# Fitting a nanobody to a tRNA methyltransferase

How can one binder suit a surface where nonpolar side chains, exposed backbone and charges of both signs lie close together? That is the problem posed by this site on the tRNA (guanine-N(1)-)-methyltransferase of Deinococcus geothermalis. Every structure and binding outcome here is predicted by computation, not measured.

Target sequence: MLTFSFLTLFPELLAPFASEALVGKARARGLLDVQLVNMRDFAENKHLKVDDTPYGGGAGMVIRVDVVERALASLPPADEVILLTPAGERFTQQMAEELSRTTHLAFLCGRYEGFDARVERLATRELSLGDFVMMGGEAAAACVLEAVARLVPGVLGDEDSHRADSFSSGLLDYPEYTRPAEWRGEGVPEVLKGGNHAAVARWRREQALARTLARRPDLLPSAGLTPQDSAYLLTLGVTPEQLAAWGAPPPPLPKRRRGAKPNPN

Starting nanobody (VHH): QVQLVESGGGLVQAGDSLRLSCAASGRSFRAYELGWFRQAPGKERERVASIRPVGEKPDYADSVKGRFTISRDNAKRTLYLQMNTLKPEDTAVYYCAAFRPLYGEYWGQGTQVTVSS

Co-folded model of the target and the binder:
């Protein structure tokens, strides 16, 4: 069982993510748990302050290191203590997979001007969702919860859901279609309407390759390309030199006709 | 719990290089701040170098700056100390250590490094 503990000043911002939909069902089944730790409960000063003005002057408030330390100390040891910050390492699918194999993750969710710099000493990872700043860490923590929780065995309930994920397969996702069968003169690809599962799988692979080539060609060297994939990429204008640079296998040899005679010219 | 085992110690001449390794077993190697410490005969144990799980550059004792390099390989669960331009003053038992605030500290058994003139 994987436990997520969120140190926050605003537990209500995270409560819906902890109680609803697949996360809520997974908690009820004992597959994972979510603990919302209100850092206000660990203010031991006379006025129950979690923050103070910064040394050196300046506007705003900074969350005190002693409050964060006491809140963290109230929990069982965490495998990772994660600080959510734009300065952190970019969060990836690979990192979500690593985190999903732990037993306890603690998240430090900041507000105001952030944490006292010494809070970094408590952290084991610093994570960023991207090159932008948010009002607090709770939204980022919710994103990480969603990305990691879905990787806990049994949460999705269907192992096949993982195979369609962009960054798990090494390619961007193939397109999906549902009813209606036609919309504004645009129909659903015929291969998807038939019962030929092998043809559907091949079509989906080809769509993923084409989209990856157009939008994220940097993913292709590590996508586990097959000779059939190489053949398809050549039809899209990829050169043999590009395939070689990616470490892609050569396309399958064409079938030779038995008994074909040499052309005298 | 974390178990730490040092290797790579030995007898070398002044000016030589040596690489120490520390293999970790147990849970969650990447979460620990790691360090090398040494203790010479008749002296107190001193920090040589340390490297945090995240963030800033490694920290070194002044006596080894520019000569020693600490590094970690989280995939192999191994800490390294590259010791260049060794001096007789570097003679000591070298210990690997792992620390987490609030969660404790763990020590290896040590490996002897002897530098002859």
């Amino acid at each position: 069982m994987l436990t997520f503990s969120f140190l926050t000043l605003f537990p209500e911002l995270l409560a819906p993510f902890a109680s609803e939909a697949l996360v809520g069902k997974a908690r009820a089944r004992g597959l994972l748990d979510v603990q919302l730790v209100n850092m206000r409960d660990f203010a031991e000063n006379k006025h129950l302050k979690v923050d103070d003005t910064p040394y050196g002057g300046g506007a705003g408030m900074v969350i005190r290191v002693d409050v964060v330390e006491r809140a963290l100390a109230s929990l069982p040891p965490a495998d990772e203590v994660i600080l959510l910050t734009p300065a952190g390492e970019r969060f990836t699918q690979q990192m979500a997979e690593e985190l999903s194999r732990t037993t306890h993750l603690a998240f430090l969710c900041g507000r105001y001007e952030g944490f006292d710099a010494r809070v970094e000493r408590l952290a084991t990872r610093e994570l960023s969702l991207g090159d932008f700043v948010m009002m607090g860490g709770e939204a980022a923590a919710a994103c990480v919860l969603e990305a990691v929780a879905r990787l806990v065995p049994g949460v999705l309930g269907d192992e096949d859901s993982h195979r369609a994920d962009s960054f798990s397969s090494g390619l961007l996702d193939y397109p999906e279609y549902t009813r209606p069968a036609e919309w504004r003169g645009e129909g659903v690809p015929e291969v998807l309407k038939g019962g030929n599962h092998a043809a559907v799988a091949r079509w989906r692979r080809e769509q993923a390759l084409a989209r990856t080539l157009a939008r994220r060609p940097d993913l292709l060297p590590s996508a586990g390309l097959t000779p059939q994939d190489s053949a398809y990429l050549l039809t899209l204008g990829v050169t043999p030199e590009q395939l070689a640079a990616w470490g892609a296998p050569p396309p399958p040899l064409p079938k030779r006709r038995r008994g074909a005679k040499p052309n005298p010219n | 719990q974390v178990q730490l085992v040092e290797s790579g110690g030995g007898l070398v001449q002044a000016g030589d290089s040596l690489r120490l390794s520390c293999a970790a077993s147990g849970r969650s190697f990447r979460a620990y701040e790691l360090g090398w410490f040494r203790q010479a005969p008749g002296k107190e144990r001193e920090r040589v170098a340390s490297i945090r799980p995240v963030g800033e550059k490694p920290d070194y004792a002044d006596s080894v700056k520019g000569r020693f390099t600490i590094s970690r390989d989280n995939a192999k669960r191994t800490l390294y100390l590259q010791m260049n331009t060794l001096k007789p003053e570097d003679t000591a038992v070298y210990y690997c250590a792992a620390f987490r605030p609030l969660y404790g500290e763990y020590w290896g058994q040590g490996t002897q490094v002897t530098v002859s003139s």

Numbering runs sequentially along each chain, without an antibody scheme. The site includes helical target residues E69, L72, A73 and E120 to L122, loop residues L75 to D79, A123 and T124, and strand residues E80, V81, R125 and E126. The nanobody meets it with all three of its binding loops, CDR1 to CDR3. Each candidate is made from, and compared with, the best design so far, called the incumbent.

## Candidate 1: V54L+R100T

Problem: Is it true that V54L+R100T would leave predicted binding unaffected?

Solution: No, it drops sharply. In the incumbent, V54 of CDR2 rests against target T124, R125 and E126, while R100 of CDR3 hydrogen-bonds to the backbone of target A78. The candidate has no reliable bound arrangement. Leucine is bulkier and threonine has less reach, but either edit could be responsible.

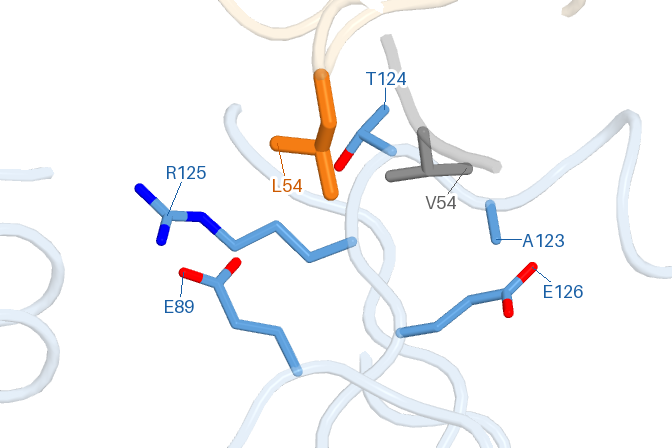
V54L laid onto the earlier design's pose near target T124, R125 and E126, with the old side chain gray, the new one orange and target residues blue. Only one of the repeated predictions is pictured each time, with dashes for its possible hydrogen bonds; the description keeps to bonds found in a majority of the models.

## Candidate 2: A31G+P53F

Problem: Where does A31G+P53F stand relative to the incumbent in predicted binding?

Solution: Far behind. Binder A31 in CDR1 and P53 in CDR2 both touch target T124, and the edited nanobody cannot be placed with confidence. Glycine removes a methyl group, while phenylalanine replaces a compact, rigid ring with a large side chain. Either could spoil the fit.

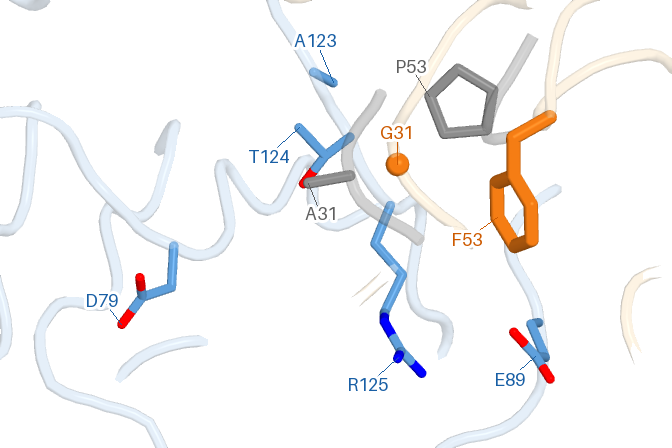
A31G and P53F near target A123, T124 and R125.

## Candidate 3: V54L

Problem: Say we engineer V54L alone into the binder. Predicted gain, loss, or no real change?

Solution: A large loss. Valine's contacts with target T124 to E126 give way to an uncertain pose. Both side chains are nonpolar, so size or branching probably matters. This edit could account for the first candidate's result without any contribution from R100T.

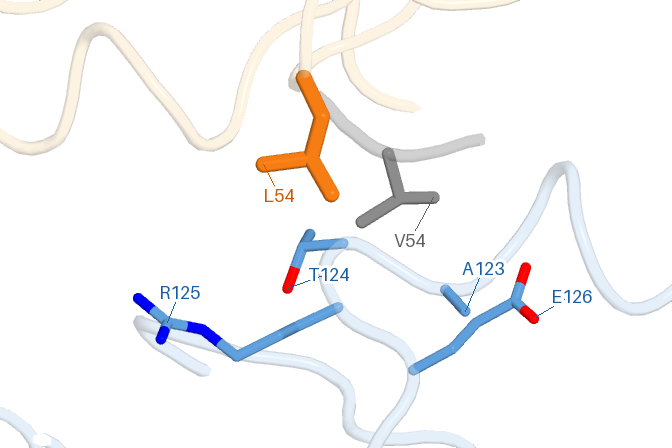
V54L beside target T124, R125 and E126.

## Candidate 4: R30K

Problem: Would R30K leave predicted binding unaffected?

Solution: No, it falls steeply. R30 in CDR1 lies against target R125 despite their like charges, and with lysine no dependable complex emerges. Positive charge alone seems insufficient. Arginine's flat guanidinium group can stack against another arginine and donate hydrogen bonds in several directions, which lysine cannot match.

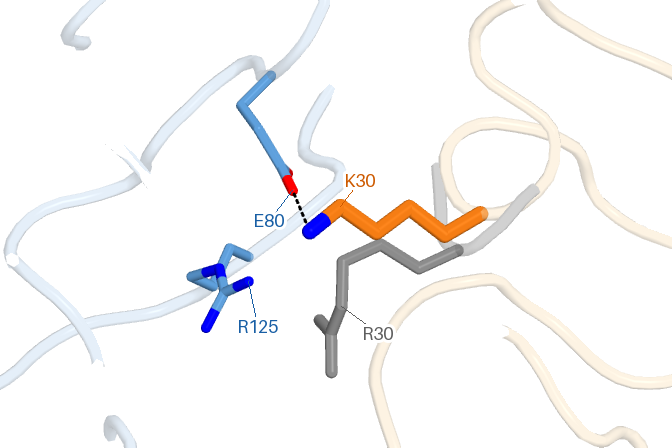
R30K with target E80 and R125.

## Candidate 5: P53I

Problem: How does P53I compare with the incumbent in predicted binding?

Solution: It is far behind. Binder P53 sits against target T124, whereas the isoleucine version finds no convincing placement. Proline may supply both a compact contact and a backbone restraint that shapes CDR2.

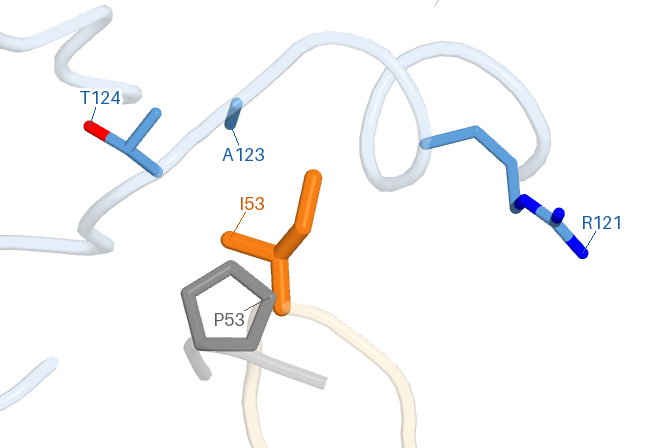
P53I near target R121, A123 and T124.

## Candidate 6: R30N+V54L

Problem: Say we introduce R30N+V54L. Is the prediction a gain, a loss, or no real change?

Solution: A large loss. Binder R30 and V54 both contact target R125, and replacing them leaves the pose unresolved. Asparagine lacks arginine's reach and charge, but V54L is already damaging alone, so the effect of R30N cannot be separated.

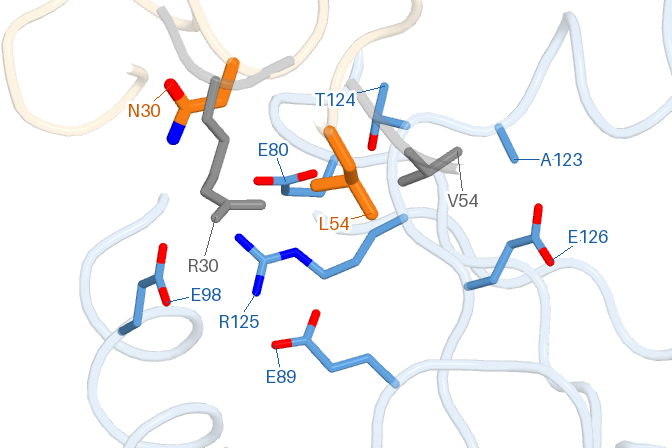
R30N and V54L around target E80, T124, R125 and E126.

## Candidate 7: S28T+P101L

Problem: Is it true that S28T+P101L would leave predicted binding unaffected?

Solution: Yes, essentially. In CDR1, S28 only grazes target D79, and threonine makes fuller contact. In CDR3, P101 brushes target R121 and L122, while leucine settles against L122, as does binder L102. The added contacts bring no clear benefit, and neither edit is kept.

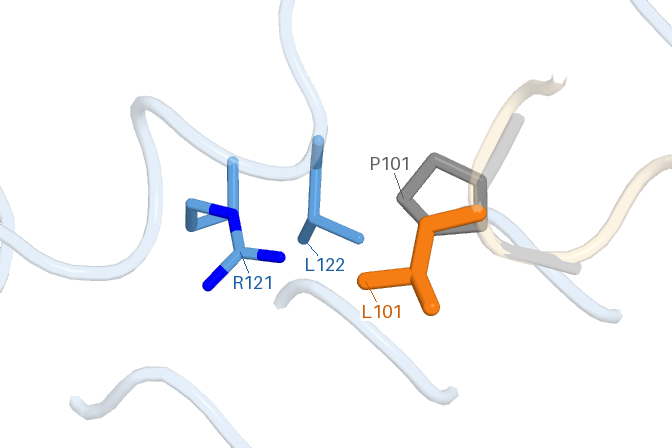
P101L beside target R121 and L122.

## Candidate 8: R52G+R100G

Problem: Where does the prediction put R52G+R100G relative to the incumbent?

Solution: Far behind, with no trustworthy pose. R52 in CDR2 hydrogen-bonds to the backbone of target E120 and lies against the like-charged target R121, while binder R100 bonds to target A78. Glycines remove both side chains and may loosen both loops, though the blame cannot be divided.

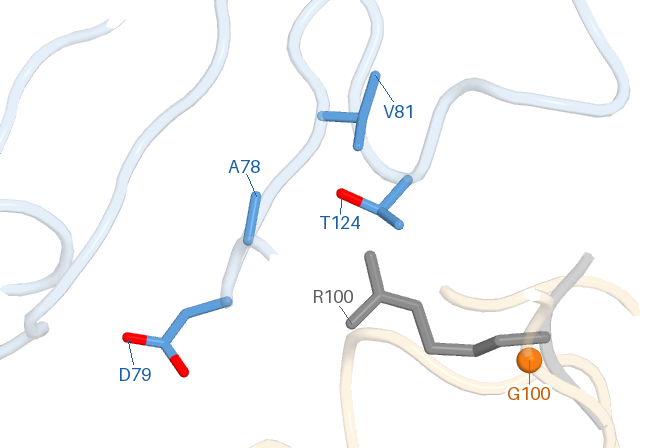
R100G laid onto the earlier design's pose near target A78, D79 and V81.

## Candidate 9: A31G+V54T

Problem: Suppose we make A31G+V54T. Predicted gain, loss, or no real change?

Solution: A large loss. Binder A31 and V54 both meet target T124, and the candidate has no well-defined binding position. Threonine preserves valine's shape but adds a hydroxyl, which may suit this contact poorly. The missing alanine methyl is another possible cause.

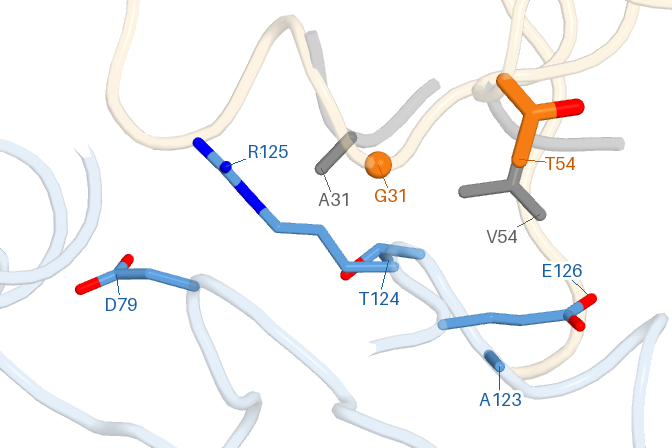
A31G and V54T near target T124, R125 and E126.

## Candidate 10: Y103W

Problem: Would Y103W leave predicted binding unaffected?

Solution: No, it rises. Y103 in CDR3 contacts only target P77, whereas tryptophan spreads across target L72, P76, P77, A78 and V81. Its broader ring system probably buries more of this nonpolar patch. Y103W is carried forward in the new incumbent.

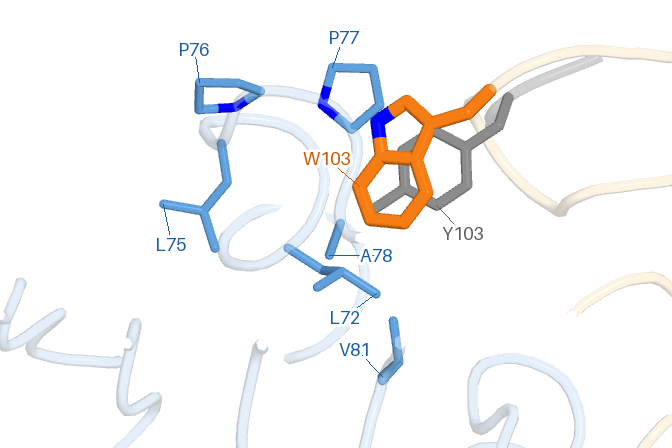
Y103W among target L72, L75, P76, P77, A78 and V81.

## Candidate 11: L102F

Problem: Where does L102F stand against the incumbent in predicted binding?

Solution: About level. L102 in CDR3 lies along the target helix at E69, L72 and A73. Phenylalanine keeps those contacts and adds target L122. There appears to be room for a ring but little reward, so the edit is not kept.

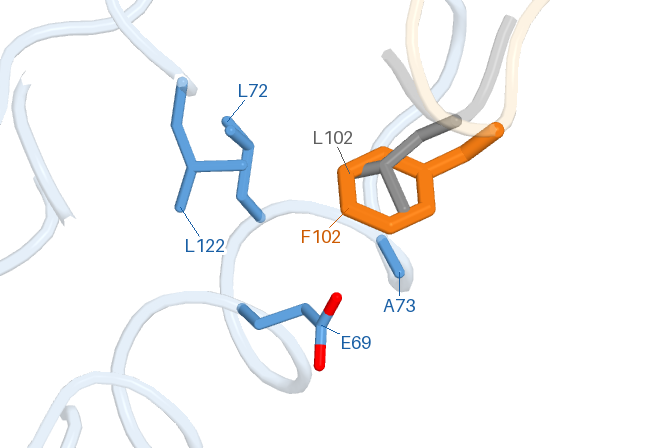
L102F with target E69, L72, A73 and L122.

## Candidate 12: P53L+R100Y

Problem: Say we engineer in P53L+R100Y. Predicted gain, loss, or no real change?

Solution: A large loss. The incumbent's P53 touches target T124 and its R100 bonds to target A78, but the candidate's placement is uncertain. Losing proline could suffice, as P53I suggests. The effect of a neutral, bulky tyrosine at binder position 100 remains unknown.

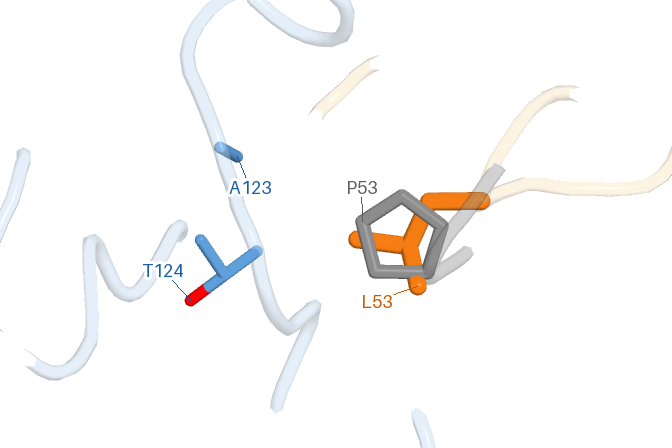
P53L beside target A123 and T124.

## Candidate 13: R52W+W103F

Problem: Is it true that R52W+W103F would leave predicted binding unaffected?

Solution: No, it drops sharply, and no credible pose remains. In the incumbent, R52 lies against target R121 and W103 covers the nonpolar patch. Tryptophan may crowd the first site, while phenylalanine offers the second less surface. Neither edit is tested alone.

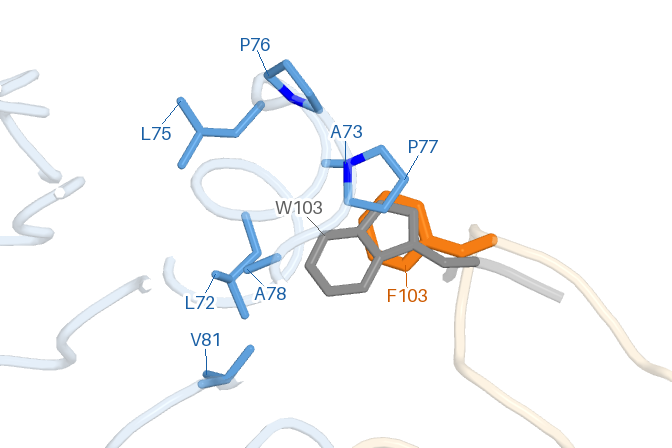
W103F near target L72, P76, P77, A78 and V81.

## Candidate 14: R100K+L102P

Problem: How does R100K+L102P compare with the incumbent in predicted binding?

Solution: It is ahead. Binder K100 retains arginine's hydrogen bond to the backbone of target A78 and adds one to that of target D79. Binder P102 preserves leucine's contacts with target E69, L72 and A73. Lysine's amino group suits backbone carbonyls, and proline may steady CDR3, but the credit belongs to the pair. Both edits are carried forward.

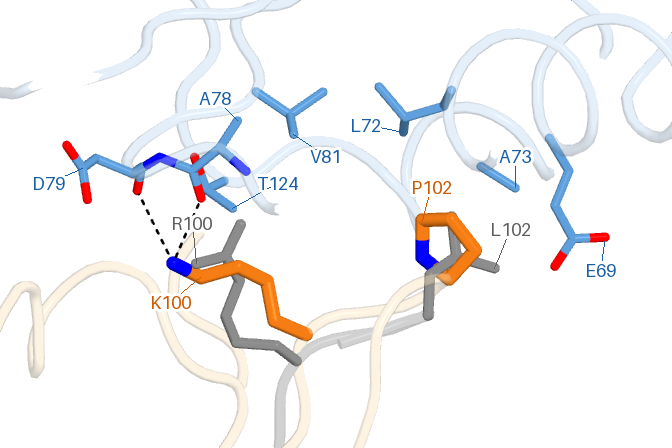
R100K and L102P with target E69, L72, A73, A78 and D79.

## Candidate 15: R52L+P101I

Problem: Say we introduce R52L+P101I. Does predicted binding gain, lose, or hold steady?

Solution: It gains. Binder L52 gives up arginine's hydrogen bond to target E120 but rests against target E120 and R121 without the like-charge pairing. Binder I101 contacts target E69 and L122, where proline only skimmed R121 and L122. Elsewhere, binder K57 gains a salt bridge with target E120, and binder S28 loses a hydrogen bond to target D79. Reduced repulsion and closer packing may both help. Both edits join the incumbent.

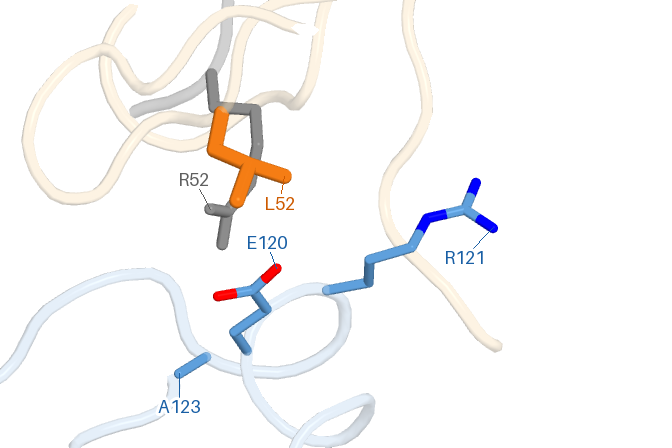
R52L beside target E120, R121 and A123.

## Candidate 16: R30I

Problem: Would R30I leave predicted binding unaffected?

Solution: No, it falls steeply. In this incumbent, R30 forms a salt bridge with target E80, hydrogen-bonds to the backbone of target T124 and lies against target R125. Isoleucine makes no lasting contact. Those interactions apparently outweigh any repulsion between the arginines, and the earlier R30K result also points to a need for arginine itself.

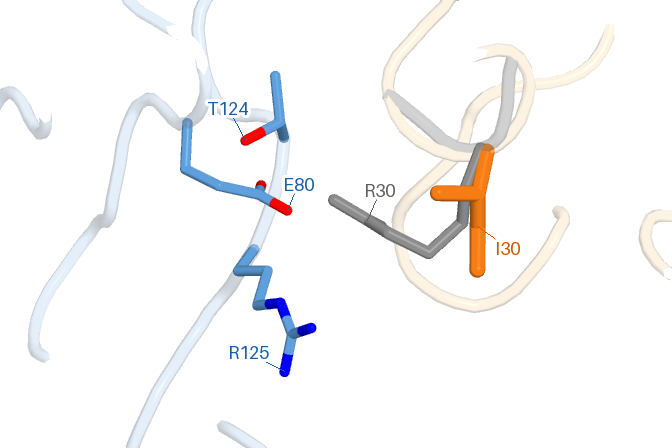
R30I near target E80, T124 and R125.

## Candidate 17: S28A+L52K

Problem: Where does S28A+L52K stand relative to the incumbent in predicted binding?

Solution: Behind. Binder A28 loses serine's faint contact with target D79. Binder K52 touches target E120 and forms a salt bridge with it, but loses leucine's contact with target R121. Binder K57 loses its own bridge to E120, and binder I101 no longer touches target E69. The new bridge may merely replace an existing one, though neither edit is isolated. The incumbent stays.

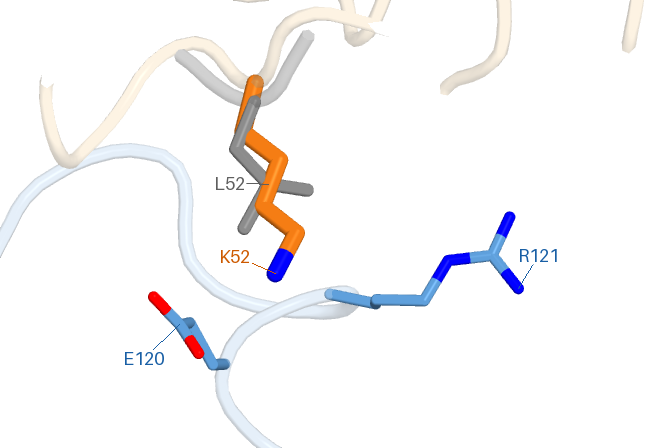
L52K with target E120 and R121.

## The resulting design

The best design is candidate 15, which carries R52L+R100K+P101I+L102P+Y103W and is predicted to bind far better than the starting nanobody, with a confidently modelled interface.

Final sequence: QVQLVESGGGLVQAGDSLRLSCAASGRSFRAYELGWFRQAPGKERERVASILPVGEKPDYADSVKGRFTISRDNAKRTLYLQMNTLKPEDTAVYYCAAFKIPWGEYWGQGTQVTVSS

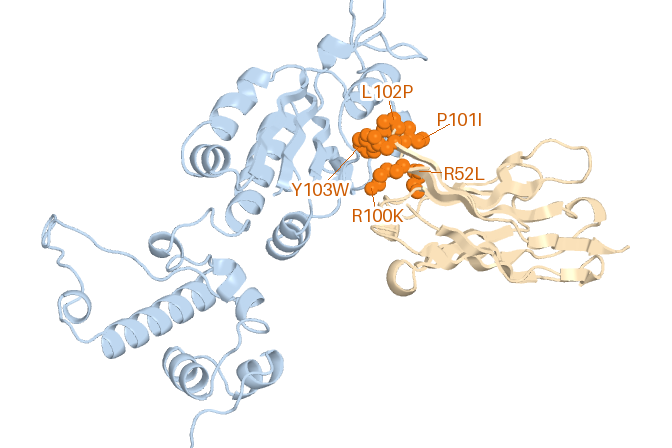
The whole final complex, with the target pale blue, the binder pale orange and side chains that differ from the start as orange spheres.

## What this target wants from a binder

Around target T124 and R125, the predictions favor arginine at binder position 30, proline at 53 and valine at 54. Avoid R30K, P53I, V54L and R30I, each costly alone. Binder A31 is also worth retaining, although glycine is tested only alongside other edits.

Over the nonpolar patch around target L72 and P77, they favor tryptophan at binder position 103, which in the final model also hydrogen-bonds to the backbone of target L72 and L75. The rest of the favored CDR3 contact comes from lysine at 100, bonding to the backbone of target A78 and D79, and nonpolar isoleucine and proline at 101 and 102, facing the target helices. Extra bulk at 102 brings no clear gain.

At target E120 and R121, they favor leucine at binder position 52, with binder K57 and E33 supplying the respective salt bridges. Glycine, tryptophan and lysine at 52 each appear in poorer candidates, always with a second edit. Judge a nearby like charge by everything its side chain does: the favored design drops binder R52 but depends on binder R30.